# Fitting a small helical binder to a tautomerase-like protein

A cysteine, the first of a back-to-back pair, sits on a helix at the binding site of our target, a 4-oxalocrotonate tautomerase-like domain-containing protein from Actinomycetes. Around it lies a nonpolar patch with a largely acidic rim.

Target: MPVAHCHLVEGAYTPEQHRELLTAASCCYAEVLDSPIERVRAFVVRYHPDDVAVAGTLVGAGAPPAPDFTAIVLAGRPATQRQELAARFTDLIVDLLGAQRSLVRGQIVEVDPANWVIAGTAAATTRASEIAGRGGAAQTPS

Starting binder, 79 residues: SLEEFIEELRKAMREGDDERAEKLLEERFAKKGKPLAFMWIRIKLRALRRRAEARGESSPSDAEIERFARDVLEALRRR

This is the structural model for those sequences.
């Protein structure tokens, strides 16, 4: 289950910028990971300007809002996919929010499929079932 | 050809012909079976246009157009 969290200072961006970021991030995530978009969740996590510090100075005291992201993926994806995802999310934040690129930070977090739950069942079990029962162009493991 | 597509895209962007630029992108990504890639590329194009308008300019800068063209090519080449 691809999950993105965009950590943004409340009031720094318009509702339209939030909608564009969430939509573009979701489409980009699904495309880069070759995952159905139905599996993607994207969030804006809003912070009061006095609840964010950048280099020890609060945003409410004049520090720039400095967006941050966390992109969660199931473990087992190639490093090139993770690197592309990180680069794309950074570009989207810069391009859609007008953020300074040098202030954008983020991380890719890998989760073991056994430790991620979908509808009460570990993702490892669900993924194995989907591979075995895949409609259309199913591939048989050897 | 891909070269012709990109040059037409650059020309539409330089001329501020937003409708043509979006149509070129939609048709090309549909041909490649990549509707999700079209969606996020279109959002980026629209953001570039708004930034140009905010600067009082009729089109994105040449540097912005070239960077966007590279993003489009990369998106088309994925898988």
């Amino acid at each position: 289950m691809p999950v993105a969290h965009c950590h943004l200072v409340e009031g720094a961006y318009t509702p339209e910028q939030h909608r564009e970021l969430l939509t573009a991030a979701s489409c980009c995530y699904a495309e880069v990971l070759d995952s159905p978009i139905e599996r993607v969740r994207a969030f804006v996590v809003r912070y009061h300007p006095d609840d964010v510090a950048v280099a020890g100075t609060l945003v409410g005291a004049g520090a720039p809002p400095a967006p941050d992201f966390t992109a969660i993926v199931l473990a087992g994806r190639p490093a090139t996919q993770r690197q592309e995802l990180a680069a794309r999310f950074t570009d989207l934040i810069v391009d859609l929010l007008g953020a300074q690129r040098s202030l954008v930070r983020g991380q890719i977090v890998e989760v073991d499929p056994a430790n991620w739950v979908i509808a009460g069942t570990a993702a490892a079990t669900t993924r194995a079932s989907e591979i075995a029962g895949r409609g259309g162009a199913a591939q048989t493991p050897s | 050809s891909l070269e012709e597509f990109i040059e037409e895209l650059r020309k539409a962007m330089r001329e501020g012909d937003d409708e043509r630029a979006e149509k070129l992108l939609e048709e090309r990504f549909a041909k490649k079976g990549k509707p999700l890639a079209f969606m996020w590329i279109r959002i980026k194009l629209r953001a570039l246009r708004r930034r140009a308008e905010a600067r009082g300019e009729s089109s994105p800068s040449d540097a912005e157009i070239e960077r966007f063209a590279r993003d489009v090519l990369e998106a088309l080449r994925r898988r």

The binder's third helix lays L36, M39 and W40 against that cysteine, C27, while its fourth helix and tail meet charged target residues. All structures and outcomes here are computed by comparing predicted interfaces, not measured. Each mutant is built on the best design so far, called the working design.

## 1. A37->Q, I43->Q, R51->L, R79->H

What A37->Q, I43->Q, R51->L and R79->H do to predicted binding is weaken it greatly. In the starting design, A37 rests on target E31, I43 nestles among E20, T23, A24 and L96, R51 hydrogen-bonds to the backbone of D95, and R79 pairs with D34. The mutant cannot be placed reliably. A polar glutamine may suit the isoleucine's niche poorly, but any of the replacements could contribute.

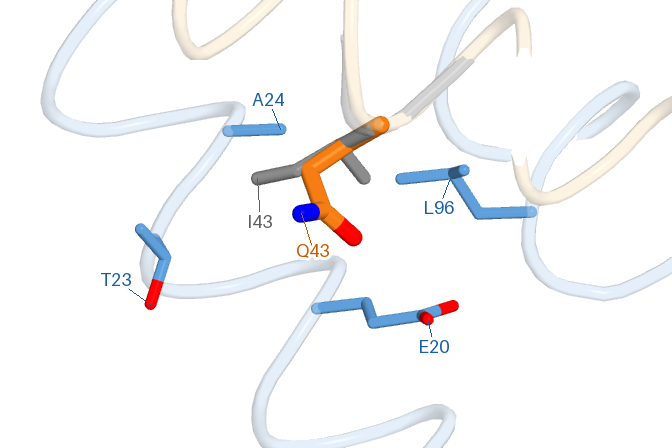
I43->Q laid onto the earlier pose, with the old side chain gray, the new one orange, and target E20, T23, A24 and L96 blue. Throughout, dashed lines are the polar contacts of just the one model drawn; some don't hold up in repeat predictions, and the text doesn't count them.

## 2. R50->A, D71->E

The mutant with R50->A and D71->E falls far short of the working design in predicted binding. Alanine cannot make the salt bridges from R50 to target E16 and E20, and glutamate keeps the negative charge that D71 holds near target D91 and D95. No dependable binding geometry emerges, perhaps because an attraction goes while a repulsion stays.

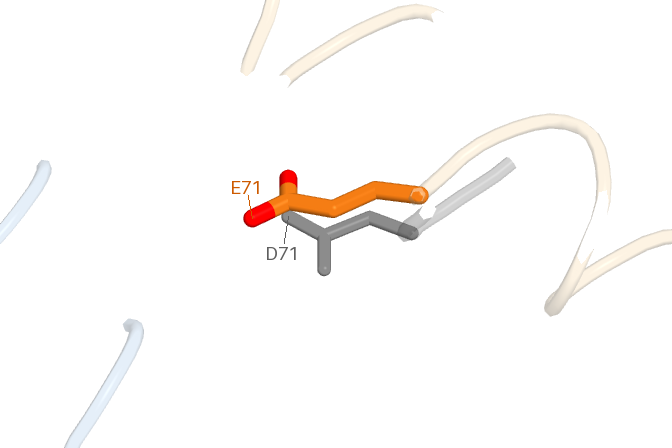
D71->E, with no target residue near enough to draw.

## 3. L36->P, W40->S, D71->S, R79->L

With the working design as the baseline, L36->P, W40->S, D71->S and R79->L sharply lower predicted affinity. Beforehand, L36 touches target C27 and I37, and W40 spreads across A24, C27, C28 and R88. Serine offers little of that surface, proline tends to disrupt helices, and leucine cannot pair with target D34. These are plausible costs, though the mutant's position on the target is uncertain.

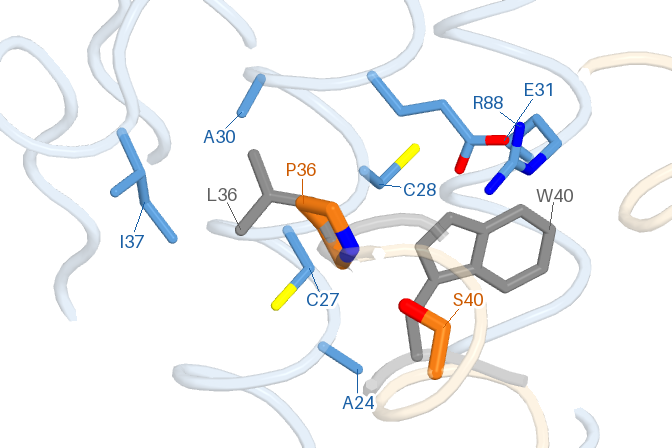
W40->S and L36->P, with target residues including A24, C27, C28, I37 and R88.

## 4. E74->Q, R78->L

The E74->Q and R78->L replacements leave predicted affinity about the same. Q74 swaps a salt bridge with target R88 for a hydrogen bond and packing. L78 still touches target E84, but gives up the arginine's salt bridges to E31 and E84 and its hydrogen bonds to the backbone of E31 and V32. Those bonds seem dispensable here, unless Q74 compensates. Neither replacement is kept.

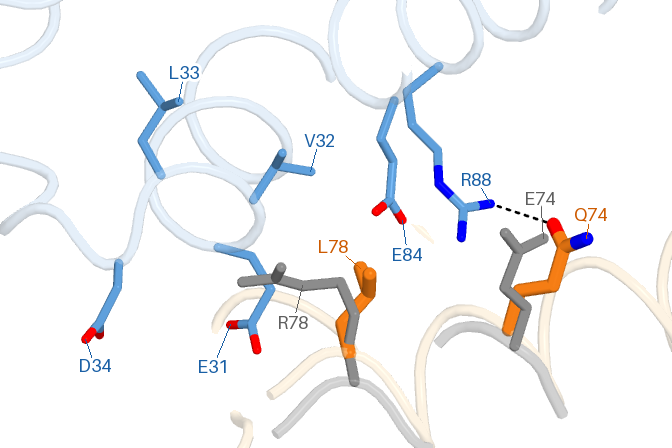
R78->L and E74->Q, with target E31, V32, L33, D34, E84 and R88.

## 5. I43->K, R78->Y

Carrying I43->K and R78->Y, the binder is severely impaired in modelled binding. Lysine brings a charge to the spot where isoleucine fits against target A24 and L96, and tyrosine removes the charge facing E31 and E84. Burying a charge is usually expensive, but with no trustworthy placement for the mutant, that explanation remains an inference.

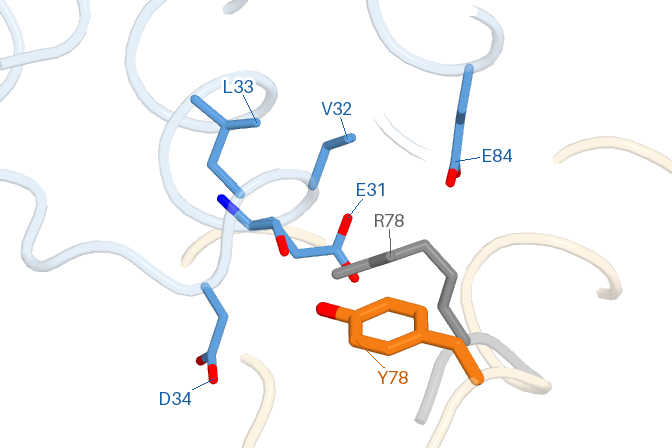
R78->Y laid onto the earlier pose, beside target E31, V32, L33, D34 and E84.

## 6. W40->R, I43->V, R46->L, R78->S

The predicted effect of W40->R, I43->V, R46->L and R78->S is to weaken binding drastically. The broad ring over the target's cysteines becomes a flexible, charged chain, position 43 shrinks, and the tail loses its charge near target E31 and E84. Binder R46 has no stable contact to lose. No convincing complex forms, possibly because the nonpolar center is eroded.

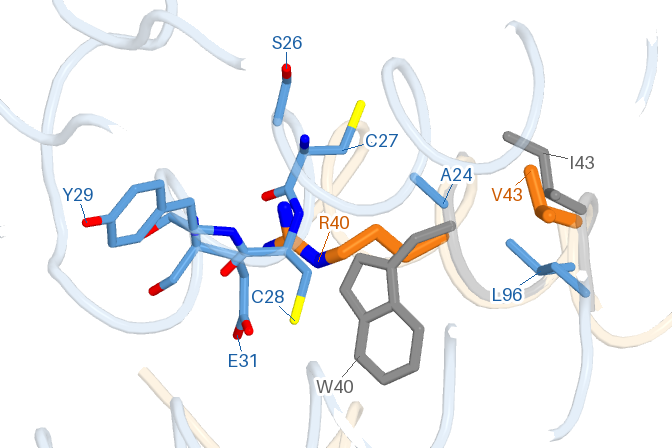
W40->R and I43->V laid onto the earlier pose, with target residues including A24, C27, C28, E31 and L96.

## 7. I43->N, R79->H

In computed binding, the mutant with I43->N and R79->H underperforms the working design by a wide margin. Its placement is unresolved. Short, polar asparagine is probably a poor substitute for isoleucine against target A24 and L96, although losing the arginine that pairs with target D34 may also matter.

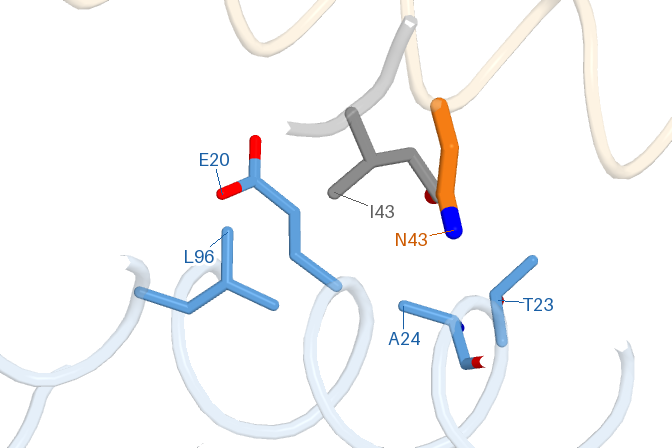
I43->N among target E20, T23, A24 and L96.

## 8. L36->F, A37->S, R78->S, R79->V

Relative to the working design, L36->F, A37->S, R78->S and R79->V lower predicted affinity. F36 adds target A30 to its neighbors, and both S37 and W40 gain hydrogen bonds to target E31. However, binder positions 78 and 79 let go of the target, and E74 loses its salt bridge to target R88. The losses near the tail may outweigh the gains.

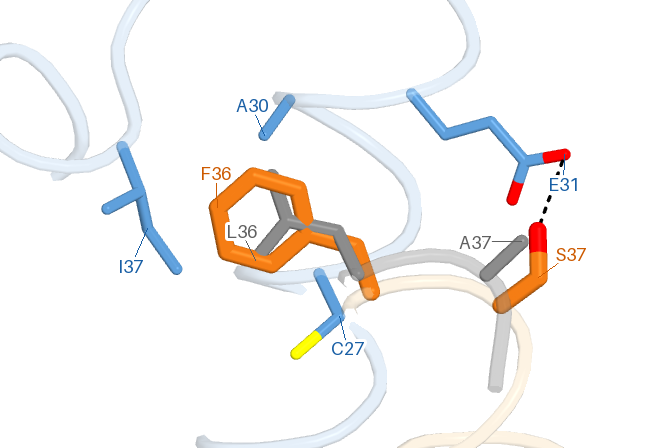
L36->F and A37->S, with target C27, A30, E31 and I37.

## 9. K44->R, E74->R

The K44->R and E74->R replacements boost predicted affinity. Where K44 touches target L92 and pairs with D95, R44 also bridges to D91, plausibly because arginine's broad charged tip can span neighboring acids. R74 rests on target E84, though it now places a like charge near R88.

Elsewhere, W40 gains a hydrogen bond to target E31, L48 meets D95, and R51 shifts its backbone hydrogen bond from D95 to V94. Salt bridges from R50 to target E16 and from R67 to D95 disappear. Neither replacement can take sole credit, and both enter the working design.

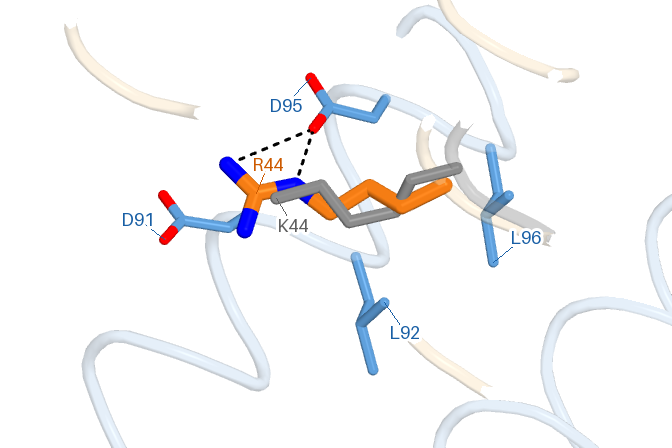
K44->R beside target D91, L92, D95 and L96.

## 10. R51->G, R67->P

With R51->G and R67->P, the binder is expected to bind less well than the new working design. Glycine gives up the hydrogen bond to target V94, the salt bridge to D95 and the contact with G98. P67 no longer touches target R101, and R44 slips off target L92. Both new residues also tend to destabilize helices, which may add to the cost.

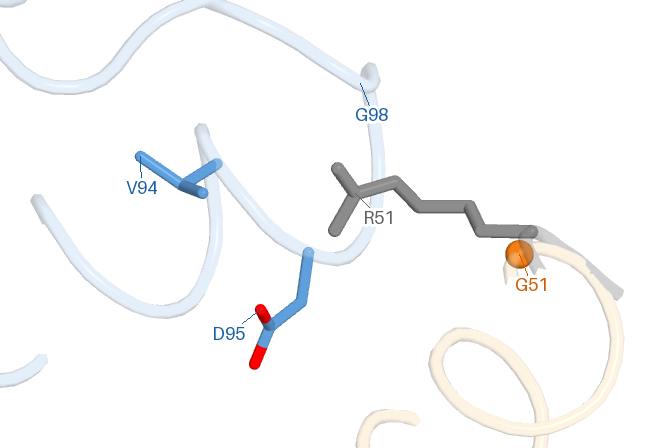
R51->G, with target V94, D95 and G98.

## 11. L48->K, R51->T, R70->W, D71->Y

What L48->K, R51->T, R70->W and D71->Y do to computed binding is weaken it severely. K48 gains a salt bridge to target D95, but T51 only grazes that residue. W70 finds no lasting partner, and Y71 trades a salt bridge with target R88 for packing on D91. R44 also loses its bridge to target D91, and W40 its bond to E31, suggesting that one added charge cannot repay the wider disruption.

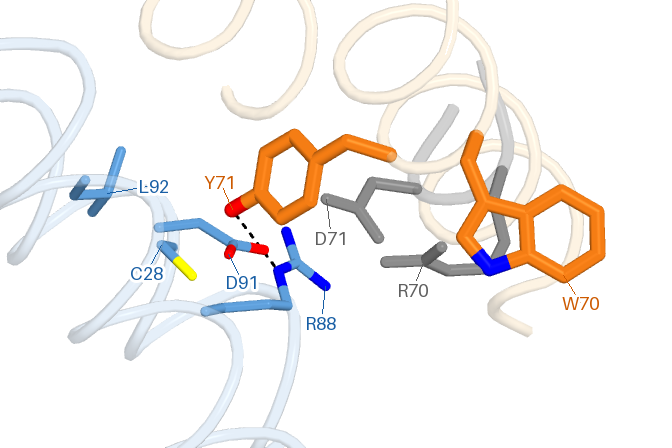
D71->Y and R70->W, with target C28, R88, D91 and L92.

## 12. M39->Y, R78->Y

The mutant with M39->Y and R78->Y trails far behind the working design in predicted binding. Y39 still lies on target C27, but Y78 abandons the arginine's contacts with E31, V32 and E84. W40 loses its hydrogen bond to target E31, I43 its contact with T23, and R51 its packing on D95. The bulky rings may unsettle the whole fit.

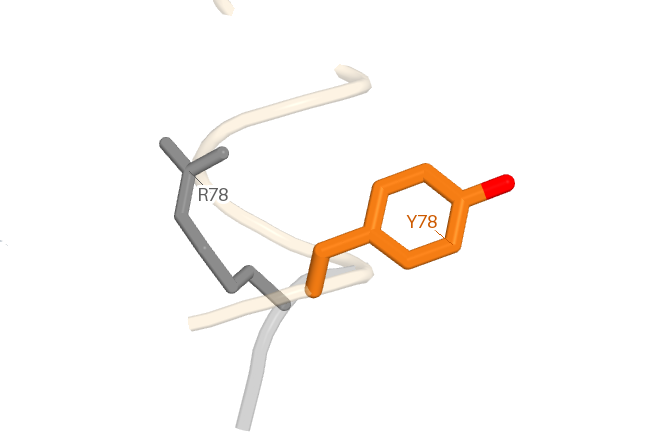
R78->Y, with the old binder laid onto the new pose and no target residue close enough to draw.

## 13. L48->V, R51->N

With the working design as the baseline, L48->V and R51->N reduce modelled affinity. V48 still touches target D95. N51 hydrogen-bonds to the backbone of D95, but loses the salt bridge to its side chain and the contacts with V94 and G98. Reach and positive charge probably both count at position 51.

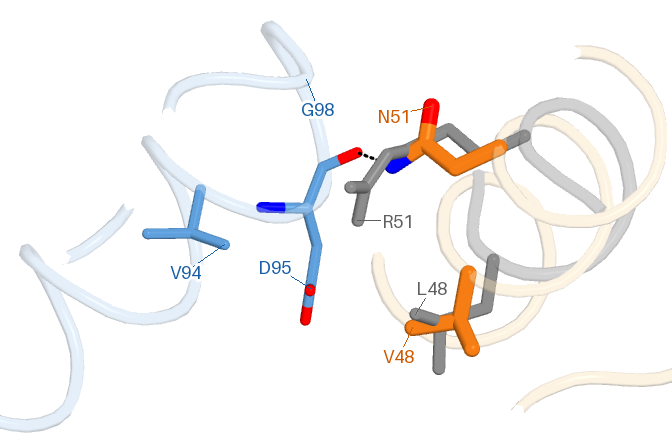
R51->N and L48->V, with target V94, D95 and G98.

## 14. R51->K, D71->S

The R51->K and D71->S replacements raise predicted affinity. Lysine preserves the hydrogen bond to target V94 and the salt bridge to D95. Serine still touches target R88, giving up a salt bridge there but also removing a negative charge near target D91. Relief of that repulsion may help, though the replacements are not tested separately here. Both are carried forward.

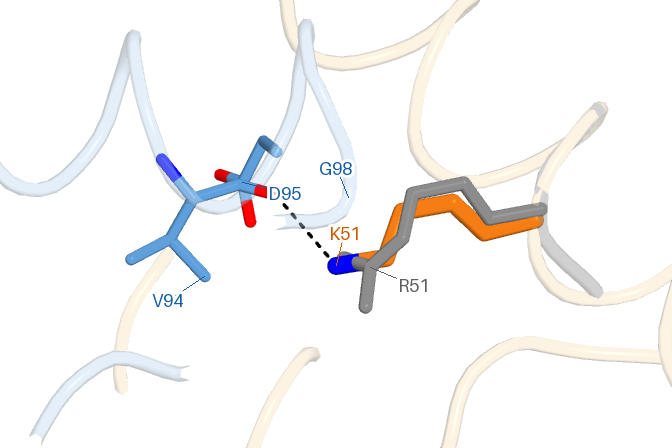
R51->K, with target V94, D95 and G98.

## 15. F5->L, L36->D, I41->H, R70->M

Carrying F5->L, L36->D, I41->H and R70->M, the binder improves on the working design in predicted binding. Only position 36 consistently touches the target, moving from I37 to C27. W40 gains contact with target L92, while S71 and R74 lose some packing and binder E64 approaches the like-charged target D95. These contacts do not clearly explain the gain. All four replacements are kept.

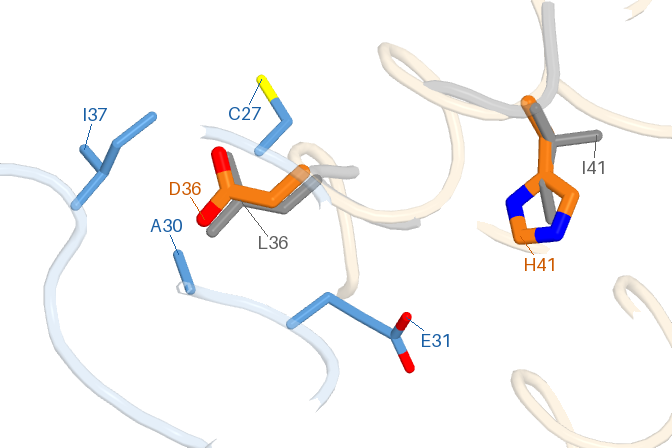
L36->D and I41->H, with target C27, A30, E31 and I37.

## 16. K34->R, R78->F

The computed effect of K34->R and R78->F is to weaken binding greatly. K34 forms a salt bridge with target E31, whereas R34 hardly meets it. F78 lies against target V32, Q81 and E84 but cannot pair with E31 or E84. Stripping E31 of its charged partners may be the problem, and the working design stands.

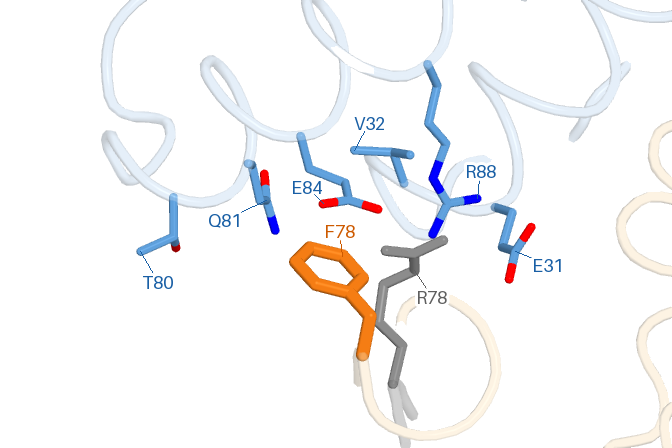
R78->F, with target E31, V32, T80, Q81, E84 and R88.

## The resulting design

The best design comes from mutant 15 and is predicted to bind far better than the start. It carries F5->L, L36->D, I41->H, K44->R, R51->K, R70->M, D71->S and E74->R.

Final binder: SLEELIEELRKAMREGDDERAEKLLEERFAKKGKPDAFMWHRIRLRALRRKAEARGESSPSDAEIERFAMSVLRALRRR

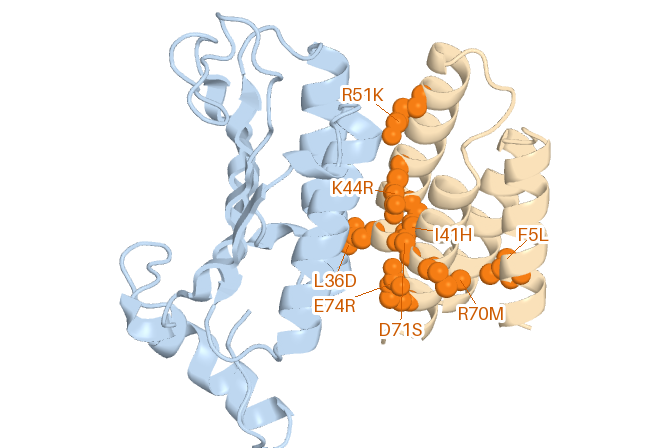
The final complex, with the target pale blue, the binder pale orange and side chains that differ from the start as orange spheres.

## What this target wants

The predictions favor a helix with a nonpolar center: a large aromatic at binder position 40, covering target C27, C28 and L92, and isoleucine at 43, against A24 and L96. Every mutant altering either fares far worse, although each also carries other replacements.

Around that center, they favor long, positive side chains facing the target's acids. Binder R44 pairs with target D91 and D95, lysine or arginine at 51 with D95, R50 with E20, K34 with E31, and R74 with E84. R78 bridges target E31 and E84, though leucine is tolerated there alongside Q74. Position 36 need not be nonpolar, and a small, neutral serine can serve at 71.

The same predictions argue against shrinking the central residues or making them polar, removing the charge at 50 or 51, placing aromatics at 78, and putting proline in the helices that face the target.